Notebook: a nanobody against a GNAT domain protein

Target, a GNAT domain containing protein from Caudoviricetes: MDGLNERAVIIGDARAIVAESAIISRRLRSRVLELRSVLVPEHLRGQGMGNALLTKICTIADLDGHALFLMPDDDNLESWYYRHGFERIQDDPVVVMLRRPLST
Binder, the starting nanobody (VHH): QVQLVESGGGLVQAGGSLRLSCAASGFLDNVLIMAWYRQAPGKEREWVAAISVESGKTKYADSVKGRFTISRDNAKNTVYLQMNSLKPEDTAVYYCYVNPDTDYWGQGTQVTVSA

The two are predicted to dock like this:
Amino acid sequence: MDGLNERAVIIGDARAIVAESAIISRRLRSRVLELRSVLVPEHLRGQGMGNALLTKICTIADLDGHALFLMPDDDNLESWYYRHGFERIQDDPVVVMLRRPLST
Amino acid sequence: QVQLVESGGGLVQAGGSLRLSCAASGFLDNVLIMAWYRQAPGKEREWVAAISVESGKTKYADSVKGRFTISRDNAKNTVYLQMNSLKPEDTAVYYCYVNPDTDYWGQGTQVTVSA
């Protein structure tokens, strides 16, 4: 599926895909992007690349005034997202996490 | 005011396959996720699989990963569960589920897997 205003955020060979959510933006009456995937190639794992990529995404979102939401691929990732300002907004049928932009 | 109608259940031997369908109708504008649950006799209802309406991202319970595939026909508002390599422990009533503002459940379709 393409053409859904997907954008890539890239550091070297690592990338994340973000896309605007019509449903969540309408529910929250704000601009909301979904973090759809994070890919860190195996040879780059364990070097902080995931943190760098997520920090870059969050910084861009803050500059643009966007909230971010995601569905974690693995329950083990929730604490990682939590450290970057995401919080659970839904438990069932699957976990959904939301991060609001920093206000200043 | 969402209606969900499941179909495709039946009796199948272990190792076999079935494909379940859930036709959704009514006011679907706020349906973010469509899901399948199941309930075996004497057990609590458990989540099986989910698909995101906007992204197509799928998630599965560990017990079905690699054997079941959830998919959606965008044009028909229909979600499917392809069940392969079925085991007797997959025997249950399977329910379609959405939560746009409140919980909506289908009537359920029985899947029975014989040894």

GNAT proteins are typically acetyltransferases that take their acetyl group from acetyl-CoA. Structures and outcomes alike were computed, not measured: every verdict on binding below is a prediction resting on how well a modelled interface scored. Numbering is sequential along each chain as shown, not an antibody scheme.

The site on the target was mixed in character. A helix offered Ile24 beside the basic Arg26 and Arg27. Strands supplied Glu34, Arg36, Phe69 and Met71, and loops added Ser21, the acidic Asp73 and the greasy pair Pro93 and Val94. In the starting model, the binder's CDR1 lay along the helix and reached Pro93. Its CDR2 covered Ser21 to Ile23, Arg36, Met71 and the Asp73 loop, with Lys57 forming a salt bridge to target Asp73. From CDR3, Tyr97 rested against target Pro93. Each design below carried its mutations on the incumbent, the best design so far.

1. The first design combined Asn30 to Asp in CDR1 with Lys59 to Gln in CDR2. Asn30 had hydrogen-bonded to target Arg26 and, through its own backbone, to Arg27; Lys59 had hydrogen-bonded to the backbone of target Pro72 and lain against Val94. Predicted affinity was far lower, and the starting design remained the incumbent. The variant's model was too uncertain for any new contacts to be read. One possible reason is that Gln59 lacked the positive charge of lysine beside an acidic loop, though the pair was not separated.

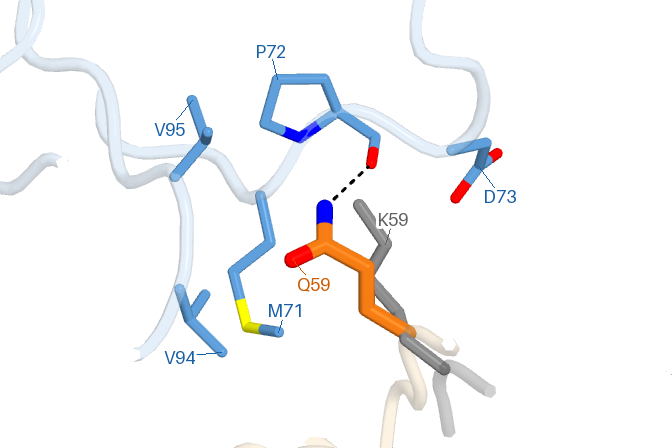
Close-up of Lys59 to Gln, with the old side chain gray, the new one orange, and target Met71, Pro72, Asp73, Val94 and Val95 blue. These views use one predicted model apiece and draw its polar contacts as dashes; only those that persist from model to model count as bonds in the text.

2. Two CDR2 mutations came next, Ala50 to Val and Ser55 to Thr. Ala50 had only grazed target Val94, while Ser55 had sat against target Arg36. Predicted affinity was far lower than the incumbent's, so neither change was kept. No trustworthy placement emerged to show what the new side chains did. Both were larger than the ones they replaced, so crowding is a plausible explanation.

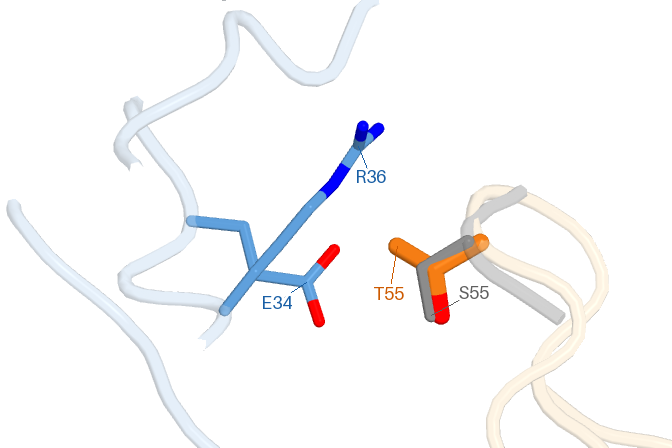
Close-up of Ser55 to Thr beside target Glu34 and Arg36.

3. This design changed Lys59 to Ile in CDR2 and Pro100 to Gln in CDR3. Lys59 had held the backbone of target Pro72 and touched Val94; Pro100 had made only slight contact with target Arg27. The model put predicted affinity far lower, and the incumbent stood. The new contacts could not be read with confidence. Ile59 could keep a greasy surface for Val94, but its side chain cannot hydrogen-bond, which may have mattered.

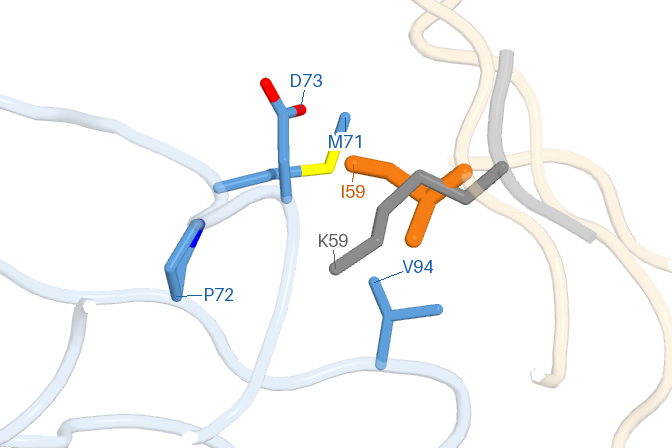
Close-up of Lys59 to Ile with target Met71, Pro72, Asp73 and Val94.

4. Ser55 to Thr was paired here with Asn99 to Phe in CDR3. Ser55 had rested on target Arg36, and Asn99 had lightly brushed target Arg27. Against the incumbent, predicted affinity was far lower; the parent was retained. With the binding pose unresolved, the loss could not be traced to particular contacts. Added size at either position is a reasonable suspect.

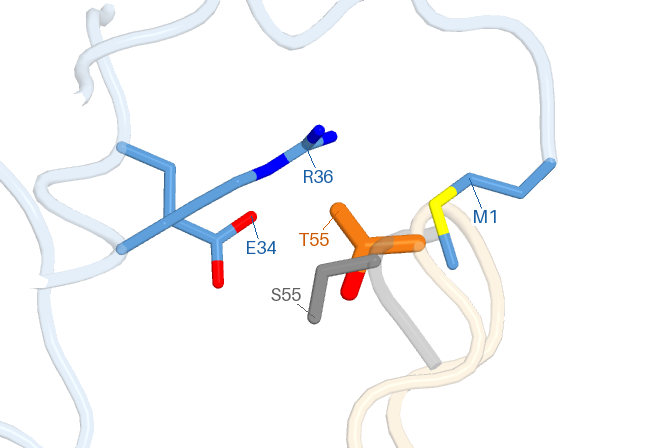
Close-up of Ser55 to Thr with target Met1, Glu34 and Arg36.

5. The mutations were Asp29 to Tyr in CDR1 and Lys59 to Ser in CDR2. Asp29 had hydrogen-bonded to target Arg26 through its backbone, and Lys59 had reached the backbone of target Pro72 and the side of Val94. This combination was predicted to bind with far lower affinity, leaving the incumbent in place. Its interface was not modelled reliably enough to describe. Serine is much shorter than lysine and uncharged, so it probably could not replace Lys59's reach.

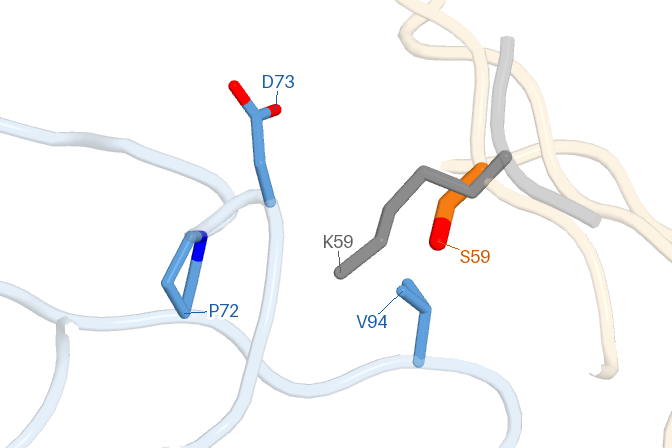
Close-up of Lys59 to Ser with target Pro72, Asp73 and Val94.

6. Glu54 to Lys in CDR2 was tried with Pro100 to Leu in CDR3. Glu54 had been a busy residue, hydrogen-bonding to target Ser21 and to the backbone of Ala22 and Ile23 while packing against Ser21 and Ile23; Pro100 had touched Arg27 only lightly. Predicted affinity was far lower, and the incumbent was unchanged. The variant yielded no dependable contacts of its own. The likeliest chemical cost was the loss of the glutamate's carboxylate, with its charge reversed, but Leu100 may have contributed.

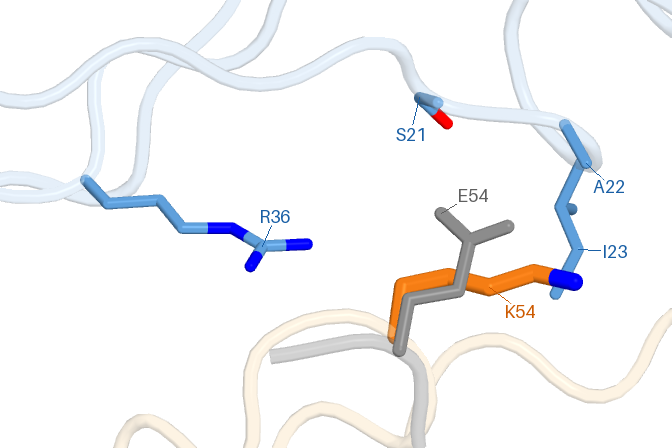
Close-up of Glu54 to Lys, the variant laid onto the earlier design's pose, with target Ser21, Ala22, Ile23 and Arg36.

7. Asn30 to Asp appeared with Ser55 to Asn. Asn30 had bonded to target Arg26 and, by its backbone, to Arg27, and Ser55 had packed against Arg36. The prediction was again a far lower affinity, so the incumbent carried on. How the new residues met the target remained unclear. An acid at position 30 should suit the nearby arginines on charge alone, so the bulkier Asn55 may be the more likely problem; the pairing left this unsettled.

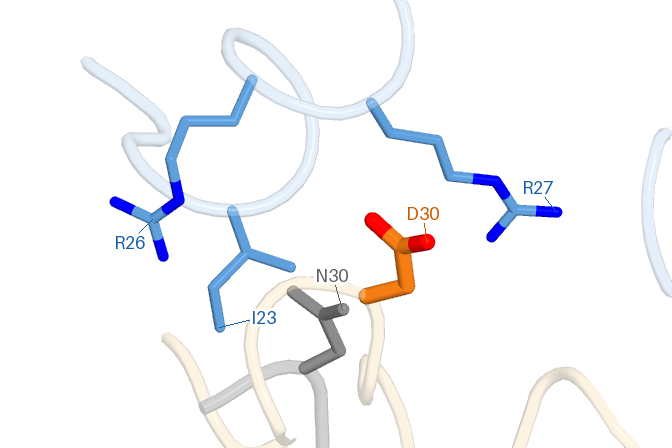
Close-up of Asn30 to Asp with target Ile23, Arg26 and Arg27.

8. The next design carried Leu32 to Val in CDR1 and Ser55 to Glu in CDR2. Leu32 had pressed on target Ile24, and Ser55 on target Arg36. Predicted affinity was far lower than the incumbent's, and both mutations were dropped. The modelled complex was too doubtful to supply new contacts. Valine is smaller than leucine and may have covered less of the greasy surface, while Glu55 was both larger and charged.

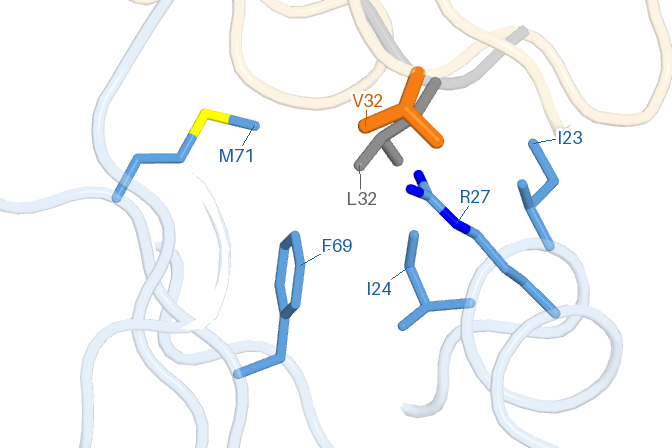
Close-up of Leu32 to Val with target Ile23, Ile24, Arg27, Phe69 and Met71.

9. Here Leu32 to Phe in CDR1 accompanied Tyr97 to Glu in CDR3. Leu32 had covered target Ile24, and Tyr97 had lain against target Pro93. Predicted affinity came out far lower; the incumbent was not replaced. No firm pose was available for comparison. Glu97 exchanged an aromatic ring for a charged chain next to a proline, a plausible cause, although Phe32 was not tested by itself.

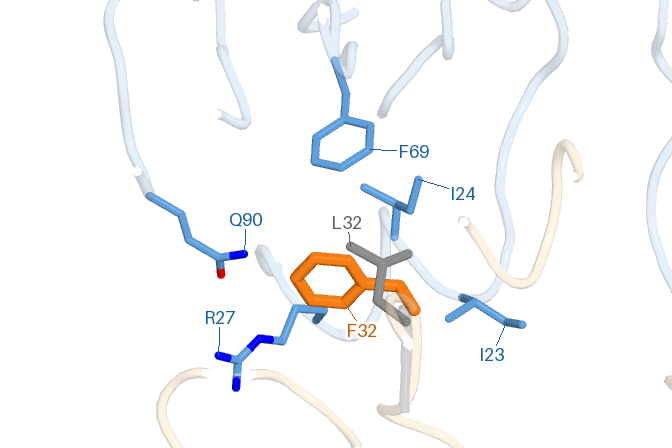
Close-up of Leu32 to Phe with target Ile23, Ile24, Arg27, Phe69 and Gln90.

10. Ile33 to Met in CDR1 was joined by Ser52 to Leu in CDR2. Ile33 had packed against target Met71 and Pro93, and Ser52 had touched Met71. Predicted affinity was far higher, and this design became the incumbent, carrying both mutations forward. Met33 now contacted Pro93 and Val94, while Leu52 covered Phe69 and Met71. Nearby, Lys57 gained contact with Met71 and a hydrogen bond to the backbone of Arg36, and Lys59 also reached Met71. Replacing a small polar serine with a greasy leucine suits this hydrophobic patch, but the two mutations' shares cannot be divided.

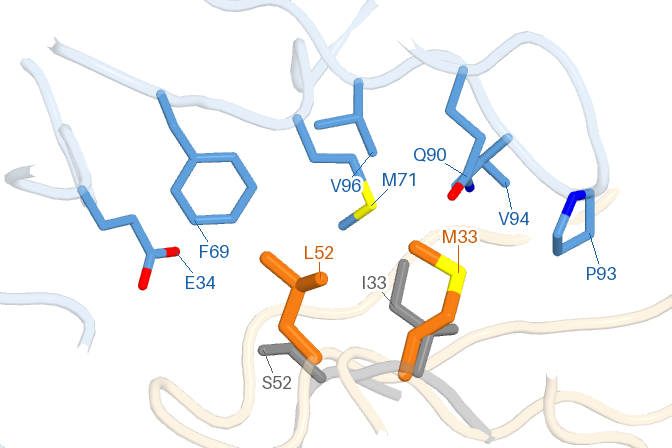
Close-up of Ile33 to Met and Ser52 to Leu with target Glu34, Phe69, Met71, Gln90, Pro93, Val94 and Val96.

11. On the new incumbent, Asn30 to Arg was combined with Tyr97 to Phe. Asn30 had hydrogen-bonded to target Arg26 and, via its backbone, to Arg27; Tyr97 had packed on Pro93. Predicted affinity was about the same, and the incumbent was kept. Arg30 made only faint contact with target Ile23, Arg26 and Arg27, whereas Phe97 still covered Pro93. Retaining the aromatic ring probably explains why position 97 tolerated the change; the contacts do not show why losing Asn30's bonds cost so little.

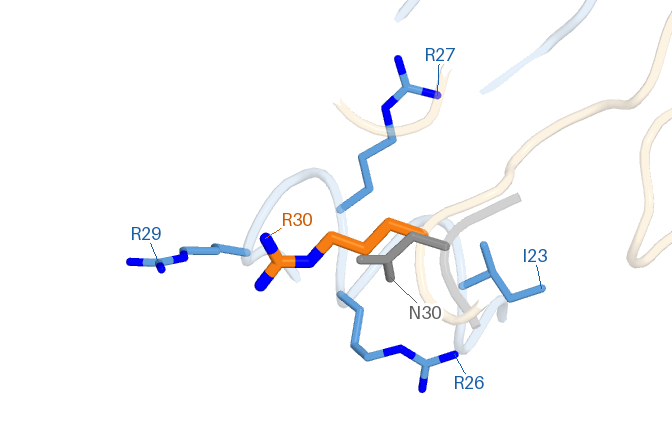
Close-up of Asn30 to Arg with target Ile23, Arg26, Arg27 and Arg29.

12. Leu32 to Met and Glu54 to Val were introduced together. In the incumbent, Leu32 touched target Ile24 and Phe69, while Glu54 bonded to Ser21 and the backbone of Ala22 and Ile23, also packing on Ser21 and Ile23. Predicted affinity was far lower, so the incumbent persisted. The variant's contacts could not be assigned. Val54 has no side-chain group for hydrogen bonding, which offers a likely but unisolated reason.

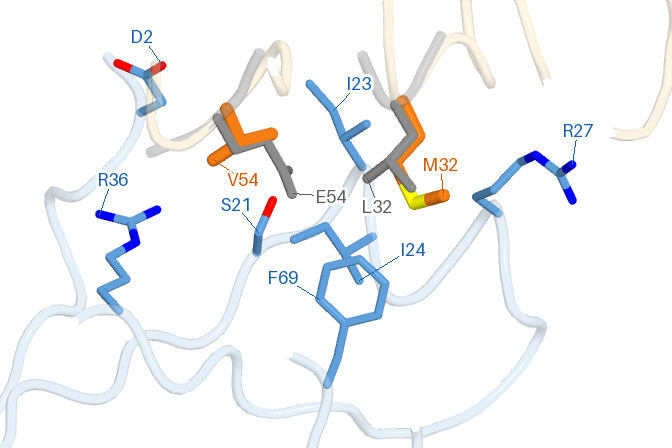
Close-up of Glu54 to Val and Leu32 to Met with target Asp2, Ser21, Ile23, Ile24, Arg27, Arg36 and Phe69.

13. This CDR1 design held Asp29 to Thr and Val31 to Ile. Asp29 had bonded through its backbone to target Arg26, and Val31 had only skimmed Ile23. Predicted affinity was lower, by a plain rather than a large margin, and the incumbent remained. Thr29 kept just a faint touch on Arg26, and Ile31 behaved much like Val31. New contacts from Asn30 to Arg26 and from Asn99 to Gln90 did not make up the difference. Removing a negative charge near Arg26 may have contributed.

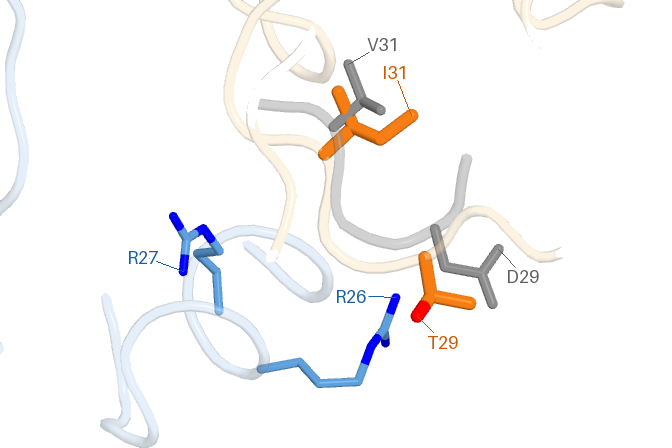
Close-up of Asp29 to Thr and Val31 to Ile with target Arg26 and Arg27.

14. Leu32 to Asp was paired with Lys57 to Ala in CDR2. Leu32 had packed on target Ile24 and Phe69; Lys57 had bonded to the backbone of Arg36 and Met71, packed on Met71 and formed a salt bridge with Asp73. Predicted affinity was far lower, and the incumbent was left as it was. Asp32 gained a salt bridge to Arg27 and still touched Ile24, but lost Phe69. Ala57 merely grazed Met71. Small gains by Val53, Asn99 and Pro100 did not rescue the design, perhaps because alanine could replace neither the charge nor the hydrogen bonds of Lys57.

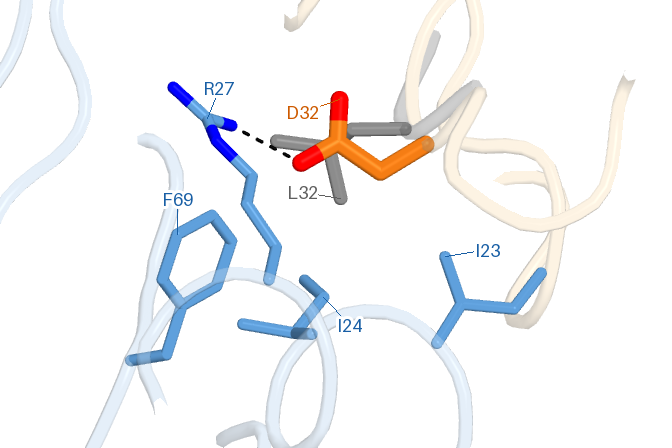
Close-up of Leu32 to Asp with target Ile23, Ile24, Arg27 and Phe69.

15. The mutations were Ala35 to Phe in CDR1 and Ser55 to Tyr in CDR2. Ala35 had packed on target Pro93, and Ser55 had hydrogen-bonded to Glu34 while resting on Arg36. Predicted affinity was far lower than that of the incumbent, which was retained. Phe35 still met Pro93, but Met33 and Tyr97 both lost their contact with it. Tyr55 packed on Glu34 and Arg36 without the former hydrogen bond. Two much larger side chains may have displaced their neighbors.

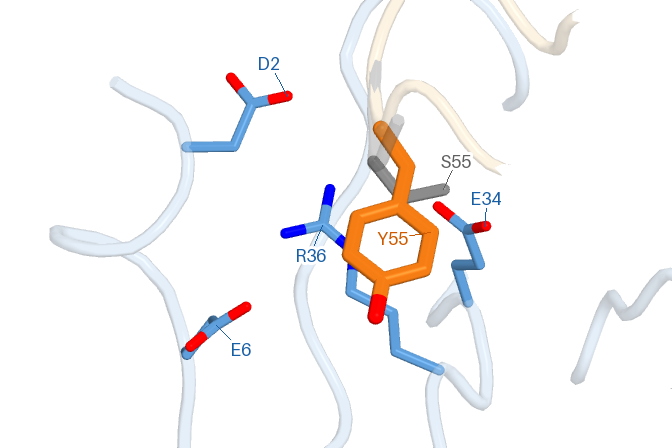
Close-up of Ser55 to Tyr with target Asp2, Glu6, Glu34 and Arg36.

16. Val31 to Tyr joined Ser55 to Thr. Val31 had barely met target Ile23, and Ser55 had bonded to Glu34 and packed on Arg36. The outcome was a far lower predicted affinity, with no change of incumbent. Tyr31 still made only marginal contact with Ile23. Thr55 kept the bond to Glu34 and packed on both Glu34 and Arg36, so the listed contacts do not explain the loss.

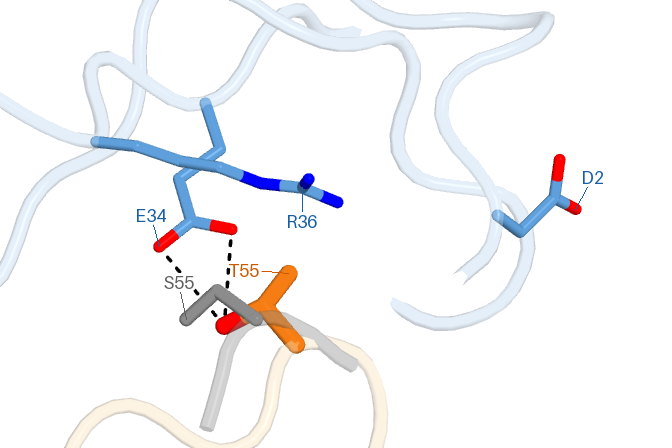
Close-up of Ser55 to Thr with target Asp2, Glu34 and Arg36.

17. Ser55 to Asn was combined with Tyr97 to Phe. Ser55 had bonded to target Glu34 and packed on Arg36; Tyr97 had covered Pro93. Predicted affinity was far lower, and the incumbent held. Asn55 preserved the bond to Glu34 but lost the packing on Arg36, while Phe97 stayed on Pro93. Val53, Glu54 and Asn99 each gained a contact. Since Phe97 had been tolerated alongside Arg30 in design 11, suspicion falls on Asn55, whose larger side chain may fit less well.

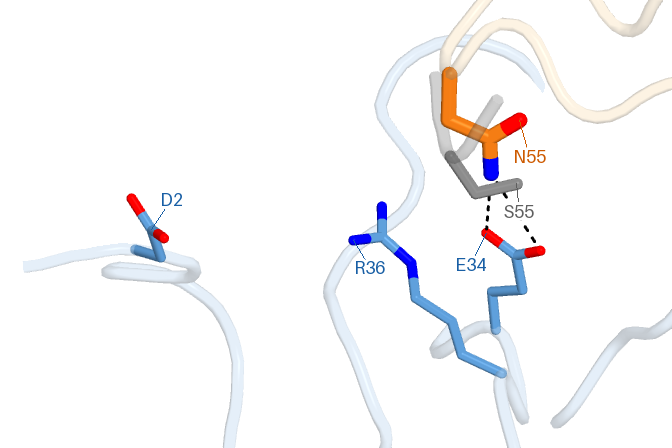
Close-up of Ser55 to Asn with target Asp2, Glu34 and Arg36.

18. Two CDR1 mutations, Asn30 to Asp and Leu32 to Phe, were made together. Asn30 had bonded to target Arg26 and, through its backbone, Arg27; Leu32 had packed on Ile24 and Phe69. Predicted affinity was higher, a plain gain, and this design became the incumbent with both mutations carried forward. Asp30 formed a salt bridge with Arg26, and Phe32 touched Ile24, Arg27 and Phe69. Asn99 also bonded to Gln90, and Pro100 packed on Arg27. Opposite charges at position 30 and a larger aromatic surface at 32 both suit the site, but their effects were not separated.

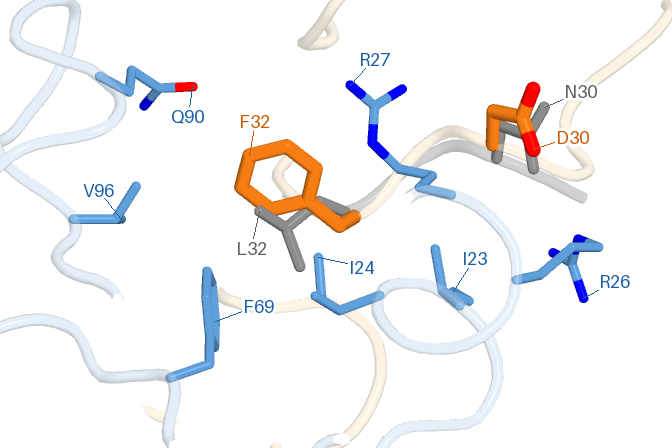
Close-up of Leu32 to Phe and Asn30 to Asp with target Ile23, Ile24, Arg26, Arg27, Phe69, Gln90 and Val96.

19. The last design placed Ser55 to Thr beside Thr58 to Tyr, both in CDR2. Ser55 had bonded to target Glu34 and packed on Arg36, while Thr58 had only skirted Met71. Predicted affinity was far lower, and the incumbent was not displaced. Thr55 retained its earlier contacts, added packing on Glu34 and gained a backbone hydrogen bond to Arg36; Tyr58 still scarcely met Met71. Pro100 lost its packing on Arg27, but that seems too little to account for the size of the drop.

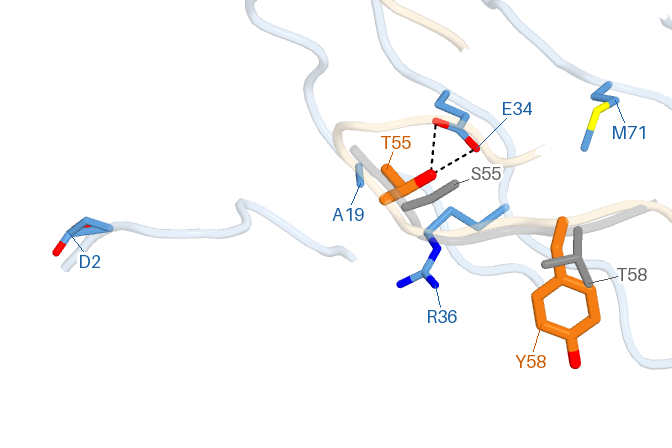
Close-up of Ser55 to Thr and Thr58 to Tyr with target Asp2, Ala19, Glu34, Arg36 and Met71.

The overall best was design 18, with Asp30, Phe32, Met33 and Leu52. Its predicted affinity was far higher than the starting design's, and its interface was modelled with confidence.

Final binder sequence: QVQLVESGGGLVQAGGSLRLSCAASGFLDDVFMMAWYRQAPGKEREWVAAILVESGKTKYADSVKGRFTISRDNAKNTVYLQMNSLKPEDTAVYYCYVNPDTDYWGQGTQVTVSA

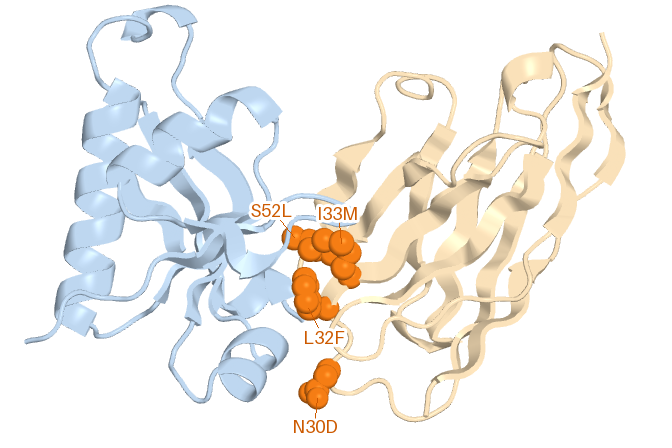
The whole final complex, with the target pale blue, the binder pale orange, and the side chains that differ from the start shown as orange spheres.

What this target wants from a binder, as far as the predictions favor anything, was greasy cover over its center and matched charge at its edges. Met33 and Leu52 did well together against Phe69, Met71,Entry Pro93 and Val94. Phe32 suited Ile24 and Phe69 in the final setting, though it had fared poorly earlier beside Glu97. Valine, methionine and aspartate at 32 all appeared in weaker designs, each with a partner mutation. Position 97 favored an aromatic ring, either Tyr or Phe, over Pro93.

Near Arg26 and Arg27, Asp30 was favored alongside Phe32, but its two earlier pairings did poorly and Arg30 was tolerated, so its own value is uncertain. Keeping Asp29 also looked prudent. In CDR2, the predictions favored Glu54 for Ser21 to Ile23, Lys57 for Asp73, and Lys59 for the Pro72 backbone; in the final model Lys59 also paired with Asp75. No replacement tried at these three positions did well, although each came with a second mutation.

The most consistent warning concerned Ser55, next to Glu34 and Arg36. Threonine, asparagine, glutamate and tyrosine all accompanied large predicted losses, threonine with several different partners, even where contacts survived. A small serine is the safer choice there. Bulk at positions 35 and 50 and changes to Pro100 also appeared only in weaker designs, but always with another suspect mutation, so those cautions are tentative.